Q: What surface of the target does this minibinder cover?

A: It lies along the N-terminal strand of a cyclase/dehydrase from Acidiphilium and over the helical surface beside it, where arginines surround a hydrophobic patch. All structures and outcomes here are computed, not measured.

Q: The target sequence is: MASCRIERRLAIPVAAAYDLIADIESYPRFVPFWLSATILERTARRMTVRQAVSIMGLRMDFVSAATLDPPHRIAIRSASHPFRDFALSWSLREMRPAATLIRAELAVEFDSRPLDAMASRLVPVLLWRVVAAFEREARGRAAHPARR

The starting binder, our first incumbent, is: MAKLTKEEKKAEKKERKLMKKQLKKHLKKYKKAKKKGKKFIATIYVDPDADGGYYEPLMELNADQFLVFKAAFEAD

Modelled complex:
Amino acid sequence: MASCRIERRLAIPVAAAYDLIADIESYPRFVPFWLSATILERTARRMTVRQAVSIMGLRMDFVSAATLDPPHRIAIRSASHPFRDFALSWSLREMRPAATLIRAELAVEFDSRPLDAMASRLVPVLLWRVVAAFEREARGRAAHPARR
Amino acid sequence: MAKLTKEEKKAEKKERKLMKKQLKKHLKKYKKAKKKGKKFIATIYVDPDADGGYYEPLMELNADQFLVFKAAFEAD
């Protein structure tokens, strides 16, 4: 099992930061590792997503379930292959009107021992790059509000 | 990926320099701890002090995680 926590400031309002993170179908455009993401079902408080990611050439397809608490929290879980347990949570709070503090917490355990051993060492890199992508996208949107 | 402005590129360069400084400092601590047979933990600040320092340490890395992170950062 591997875990990591990262905090980062985004230069956008909390509602916009929430919308950015919740728009998982956009992830292949700017988040590293994401190949595809399709929302299978969505309500006001829950979302089911099928996605594919590639890490060091290893493609993984999985389904996750998200609990939505706009604009402050998104909690994502998966227990289907290749995961024994996947838990990613996003907590967001306003620092000031145009700045949001996000906290990402990731815990992953794979079915496979080789994958789990690799994940224990790579999770900080993976989360760091994902969070960096959100910061870059948020900063670009703040500088150029017409960009999407 | 969105194209960065001149100011955004400058900010990214500054952030990379600060991360590089942190990793260099931790590498020295790692080598000392390894020589003495002691445990090693690195605390990495991903957003170190852009606006006055009210933030928590972002990651605690054991030795294996630190070495992988440093290598990944340098390959970037």

Tell me whether L to D at position 58, with A to W at position 72, affects binding.

A: It seems to: predicted binding improves, and this mutant becomes the incumbent. In the binder's second strand, D58 trades packing against target E7 for backbone pairing with it, despite their like charges. In the second helix, W72 spreads beyond target V125 onto W128 and R129. Either substitution could be responsible.

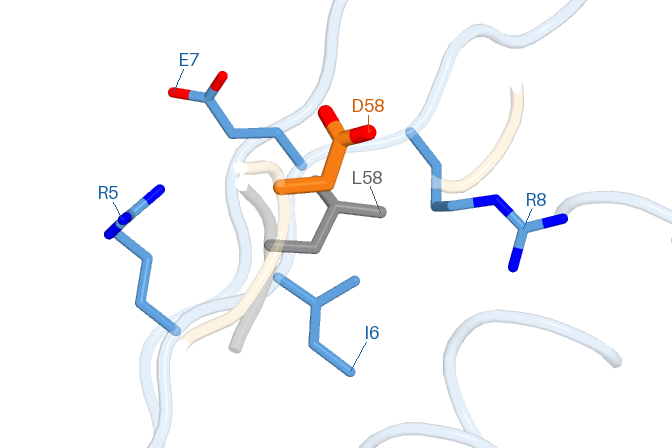
L to D at position 58, with the old side chain gray, the new one orange, and target R5, I6, E7 and R8 blue. Each close-up shows one of several predicted models, with close polar atoms joined by dashes; the description keeps to bonds found in a majority of the models.

Q: Were the binder to carry Y to H at position 55 and W to A at position 72, how would it fare?

A: Likely better, so it is the new incumbent. Neither residue at strand position 55 touches the target steadily, and A72 keeps only target V125. These local contacts don't explain the gain.

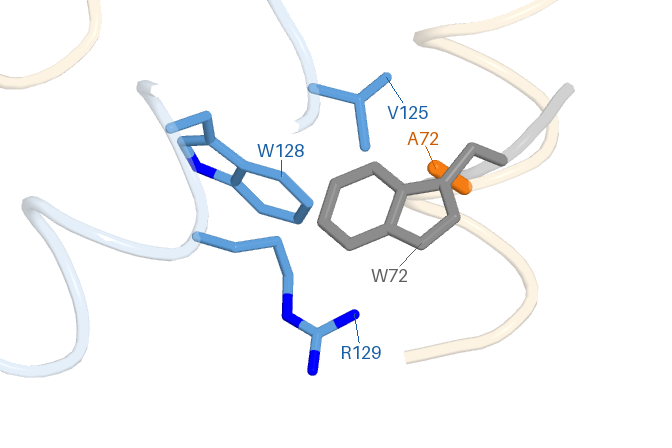
W to A at position 72, with target V125, W128 and R129.

Q: Are P to I at position 57, D to I at position 58 and M to Q at position 59 likely to hurt?

A: No, they should help, and all are carried forward. The pose shifts: binder H55, I57 and Q59 pair backbones with target R9, E7 and R5, while I58 rests on target I6. Replacing proline frees a backbone NH, and removing aspartate relieves repulsion from target E7, both plausibly favoring strand pairing.

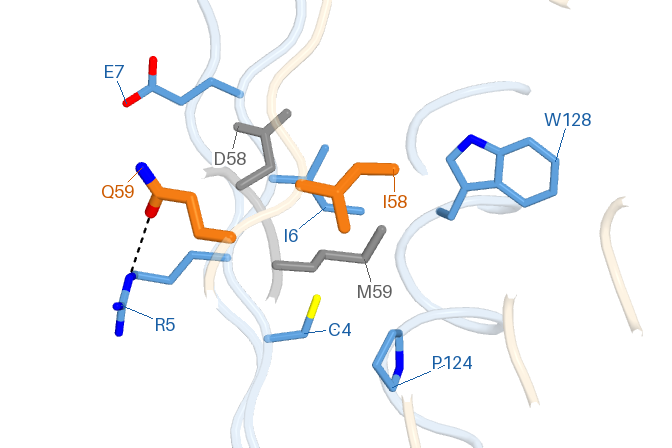
M to Q at position 59 and D to I at position 58, with target R5, I6 and E7.

Q: Do H to Y at position 55, I to A at position 57 and I to L at position 58 affect binding?

A: They seem to: predicted binding weakens sharply, so the incumbent stays. L58 reaches target C4 and P124 as well as I6, but Y55 and A57 lose their backbone pairing with target R9 and E7. The added packing apparently cannot compensate.

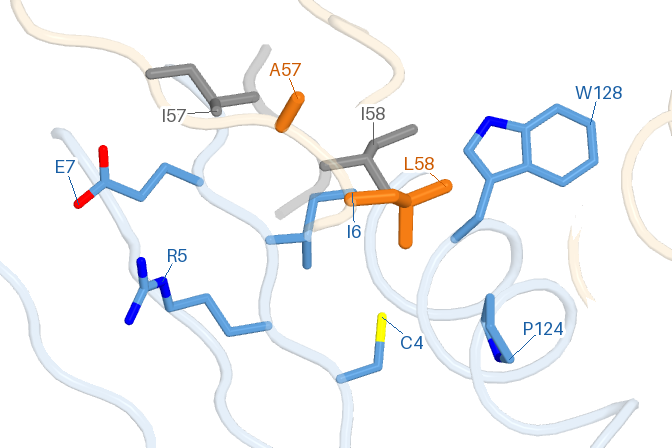
I to L at position 58 and I to A at position 57, with target C4, I6, E7 and P124.

Q: How would G to E at position 53, H to Y at position 55 and I to P at position 57 fare?

A: Likely far worse, with no reliable pose. The incumbent's G53 and H55 hydrogen-bond to target R9, and I57 pairs with target E7. Proline's missing NH may disrupt that pairing, though earlier incumbents dock with P57.

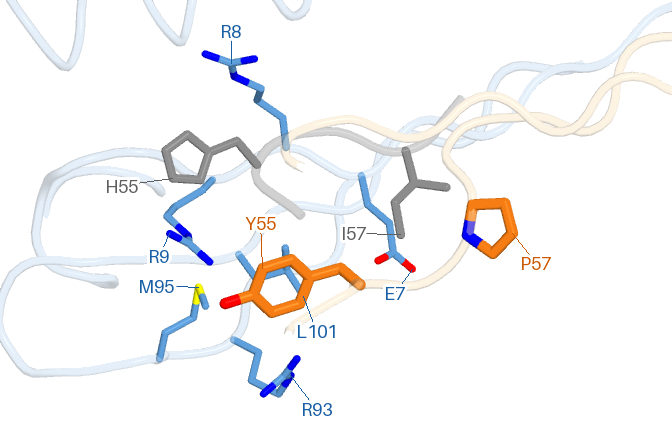
H to Y at position 55 and I to P at position 57, overlaid on the incumbent's pose beside target E7, R8 and R9.

Q: Would L to M at position 61 and D to F at position 76 hurt?

A: Yes, probably badly, and the binder's placement becomes uncertain. Its L61 normally touches target P124, while terminal D76 forms a salt bridge to target R129 that phenylalanine cannot make.

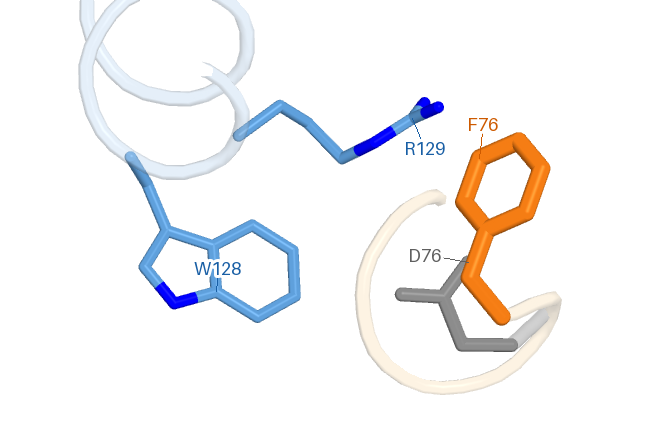
D to F at position 76, with target W128 and R129.

Q: Tell me whether E to Y at position 56 and I to T at position 58 matter.

A: They seem to: modelled binding is much weaker. Y56 turns to target E7, giving up glutamate's salt bridge to target R8 and hydrogen bond to W128. The smaller, more polar T58 only grazes target I6.

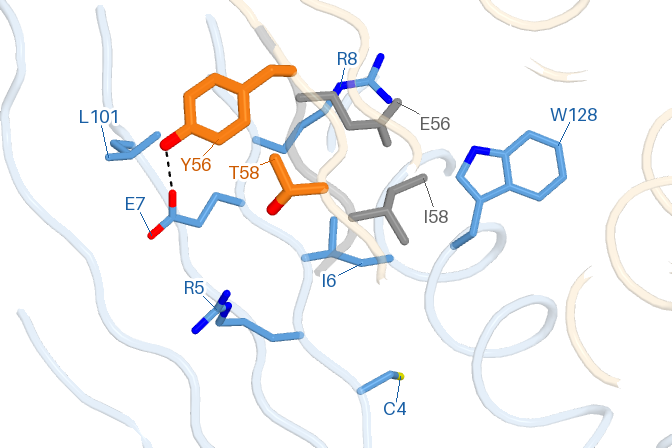
E to Y at position 56 and I to T at position 58, with target I6, E7, R8 and W128.

Q: Suppose the binder carries E to H at position 12, Q to M at position 59 and F to L at position 69?

A: It likely fares far worse, without a dependable pose. Possible costs include the first helix's salt bridges to target R136 and R139, glutamine's hydrogen bond to target R5, and aromatic packing over target P124, V125 and W128.

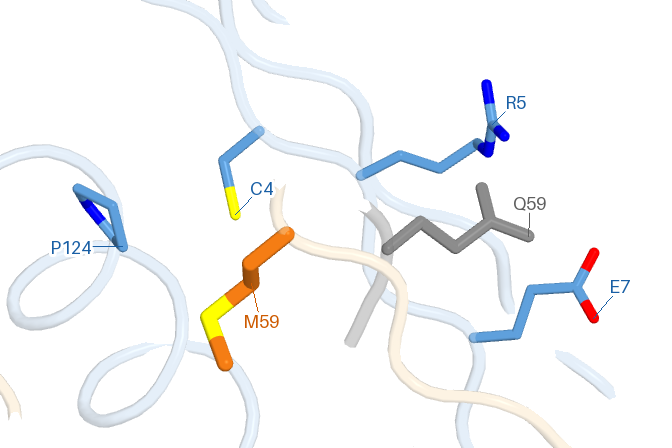
Q to M at position 59, with target C4, R5, E7 and P124.

Q: Are H to S at position 55 and F to V at position 73 likely to hurt?

A: No, the interaction probably stays the same, and the incumbent is kept. S55 loses histidine's side-chain contacts but still pairs with the backbone of target R9, and V73 still meets target W128. This suggests that neither ring is essential.

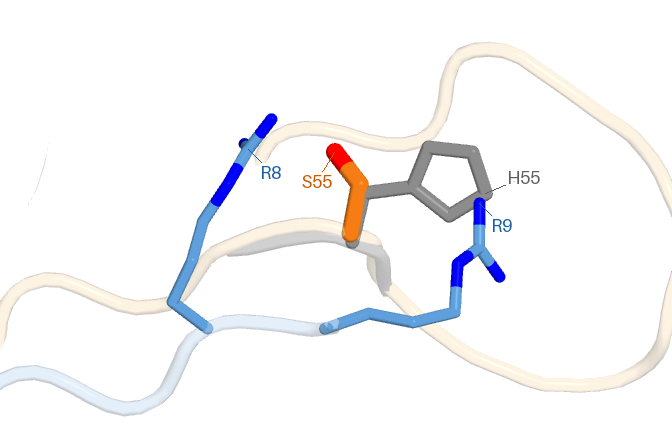
H to S at position 55, with target R8 and R9.

Q: Does binding change with Q to W at position 59, Q to T at position 65 and V to W at position 68?

A: It is predicted to weaken greatly, and no clear pose emerges. In the incumbent, Q59 hydrogen-bonds to target R5 and Q65 to the backbone of target S120, while V68 leans on target R121. The tryptophans may crowd these sites, and threonine may fall short.

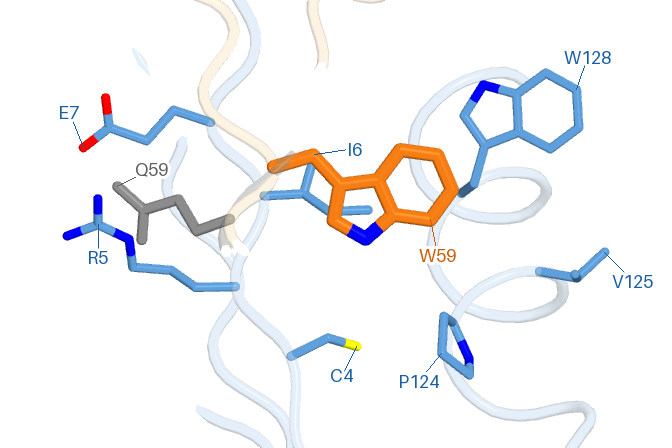
Q to W at position 59, with target R5, I6, P124 and W128.

Q: How would L to D at position 4 with F to Y at position 69 compare?

A: Likely far worse than the incumbent, with the pose unresolved. Binder L4 lies against target R136, and F69 covers the hydrophobic patch. Both substitutions put polar groups at packing sites, where shedding water may be costly.

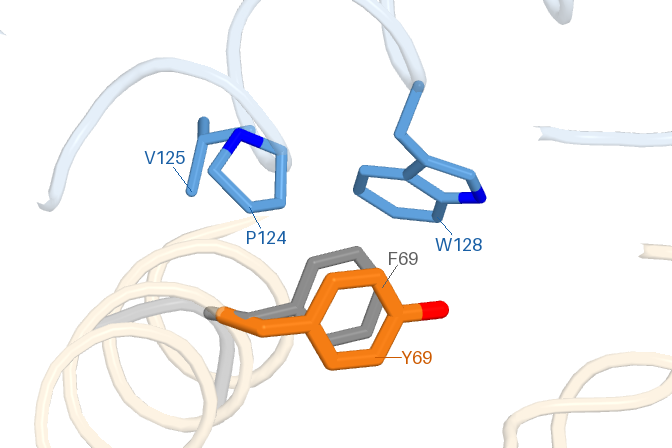
F to Y at position 69, overlaid on the incumbent's pose beside target P124, V125 and W128.

Q: Would E to D at position 60 and L to G at position 61 harm the interaction?

A: Yes, likely severely. The shorter D60 loses the salt bridge to target R5, and G61 has no side chain to reach target P124. Binder H55 also unpairs from target R9, suggesting that the strand loosens more widely.

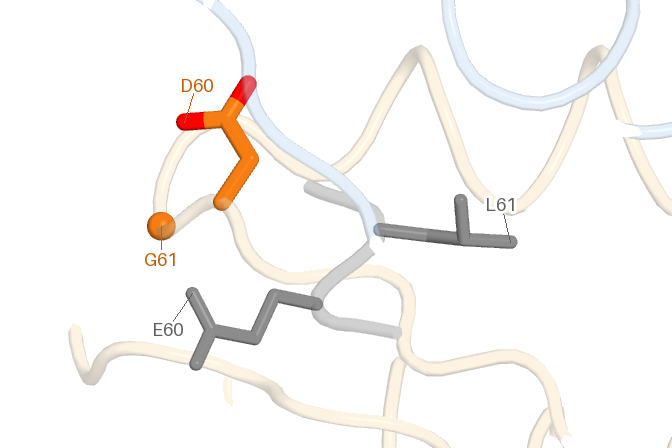
L to G at position 61 and E to D at position 60, with the old binder overlaid on the new pose and no target residue near enough to draw.

Q: Tell me whether E to R at position 8 and D to A at position 76 affect binding.

A: They seem to: predicted binding falls steeply, leaving no trustworthy pose. Binder E8 only brushes target R139 and A143, while D76 bridges to target R129. A more positive binder plausibly suits this arginine-rich surface poorly.

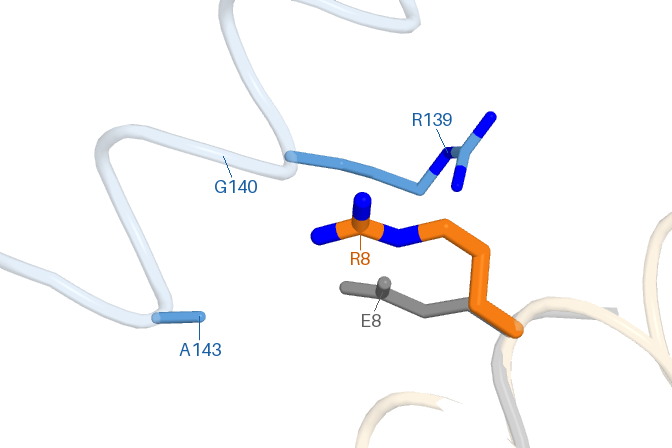
E to R at position 8, overlaid on the incumbent's pose beside target R139, G140 and A143.

Q: Were the binder to carry E to I at position 56 and Q to M at position 59, how would it do?

A: Likely far worse. I56 touches target R8 without the salt bridge, and M59 settles on target I6 instead of pairing with R5. Hydrophobic contact seems a poor replacement for these polar bonds.

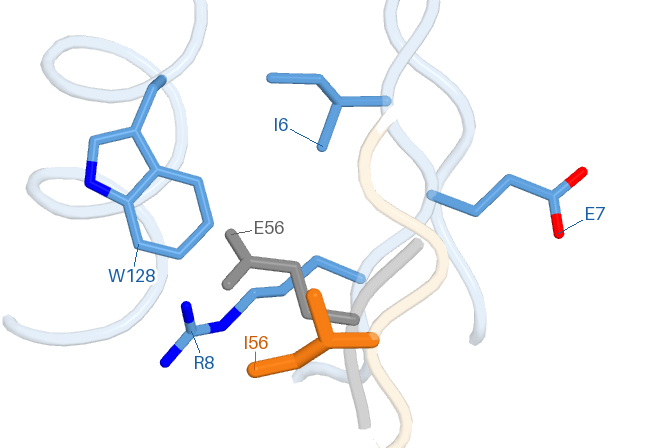
E to I at position 56, with target I6, E7, R8 and W128.

Q: Are I to F at position 58 and A to Q at position 72 likely to hurt?

A: Yes, they likely do. F58 keeps target I6 and adds W128, while Q72 still touches target V125, so the contacts leave the decline unexplained.

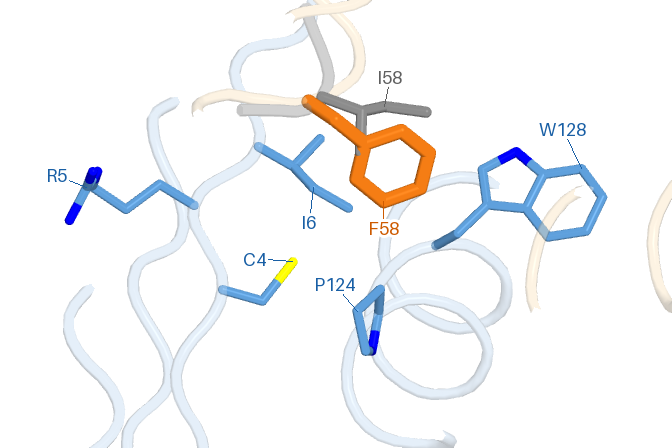
I to F at position 58, with target I6, P124 and W128.

Q: Do E to G at position 15, E to N at position 60 and F to W at position 69 alter binding?

A: Apparently so: computed binding weakens greatly. W69 covers the same patch as phenylalanine, but G15 and N60 forfeit salt bridges to target R8 and R5. Glycine may also destabilize the binder's first helix.

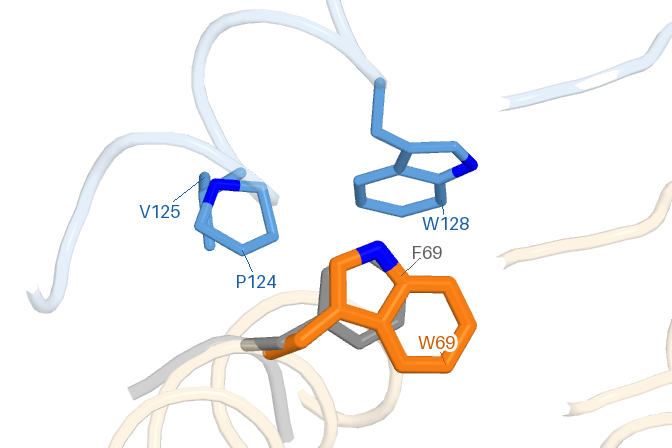
F to W at position 69, with target P124, V125 and W128.

Q: How would a mutant with H to D at position 55 and Q to M at position 59 fare?

A: Likely far worse. D55 loses target R9 despite their opposite charges, M59 leaves target R5 for I6 and W128, and binder I57 unpairs from target E7. Added negative charge apparently cannot replace strand pairing.

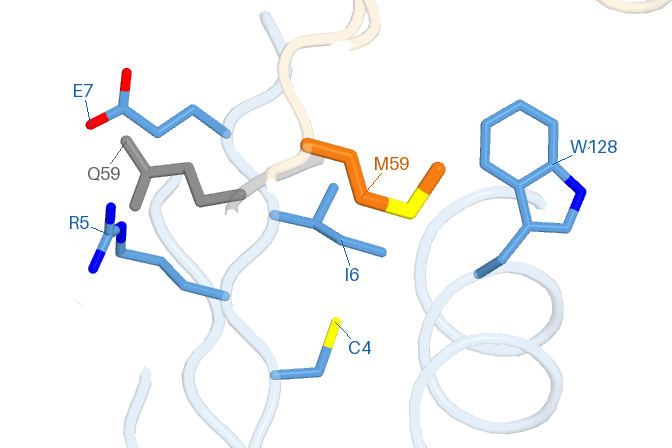
Q to M at position 59, with target R5, I6 and W128.

Q: Would I to V at position 58 and V to A at position 68 hurt?

A: Yes, probably a great deal, and the binder has no convincing placement. Both substitutions trim side chains that rest on the target, at I6 and R121 respectively, so a close fit may matter at either site.

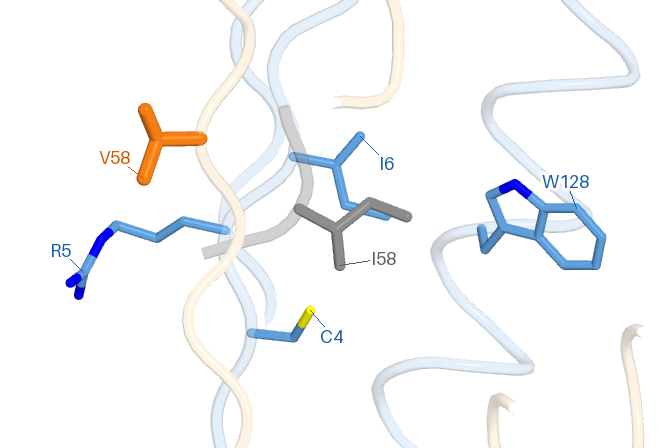
I to V at position 58, overlaid on the incumbent's pose beside target C4, R5, I6 and W128.

Q: Tell me whether M to Y at position 1 and Q to W at position 65 affect binding.

A: They seem to: predicted binding drops sharply, with the pose in doubt. Binder M1 hardly reaches target E137, whereas Q65 hydrogen-bonds to target S120 and nestles against R121 and P124. Tryptophan might not fit there, but the two effects cannot be separated.

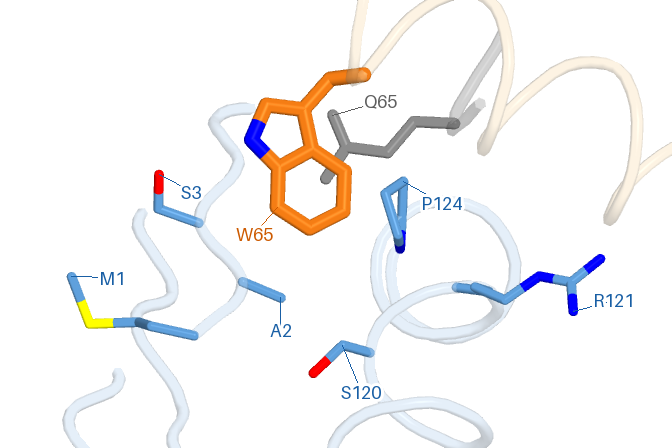
Q to W at position 65, with target S120, R121 and P124.

Q: Which design comes out best overall?

A: The third mutant, predicted to bind far better than the start, with a confidently modelled interface. It carries Y to H at position 55, P to I at position 57, L to I at position 58 and M to Q at position 59.

Its sequence is: MAKLTKEEKKAEKKERKLMKKQLKKHLKKYKKAKKKGKKFIATIYVDPDADGGYHEIIQELNADQFLVFKAAFEAD

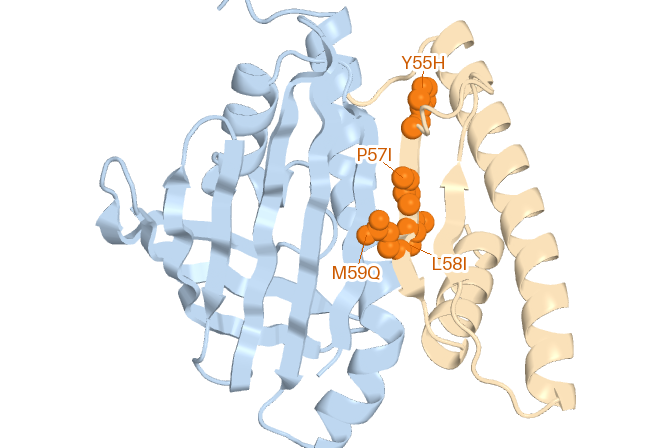
The final complex, with the target pale blue, the binder pale orange, and side chains that differ from the start as orange spheres.

Q: What does this target want from a binder?

A: The predictions favor a strand whose positions 55, 57 and 59 pair with the backbone of target R9, E7 and R5. That goes with histidine or serine at 55, isoleucine at 57 and 58, and glutamine at 59. They also favor acidic residues facing the target's arginines, at binder positions 12, 15, 49, 56 and 60, and perhaps 76, whose salt bridge one mutant loses without apparent cost.

Against the target's helical surface, they favor binder L61, V68 and F69 for packing, Q65 for its hydrogen bond, a small residue at 72 and a hydrophobic one at 73. They disfavor disrupting the strand pairing, trading polar bonds for hydrophobic bulk, and trimming side chains at 58, 61 or 68. Every mutant combines substitutions, so each single-position preference remains an inference.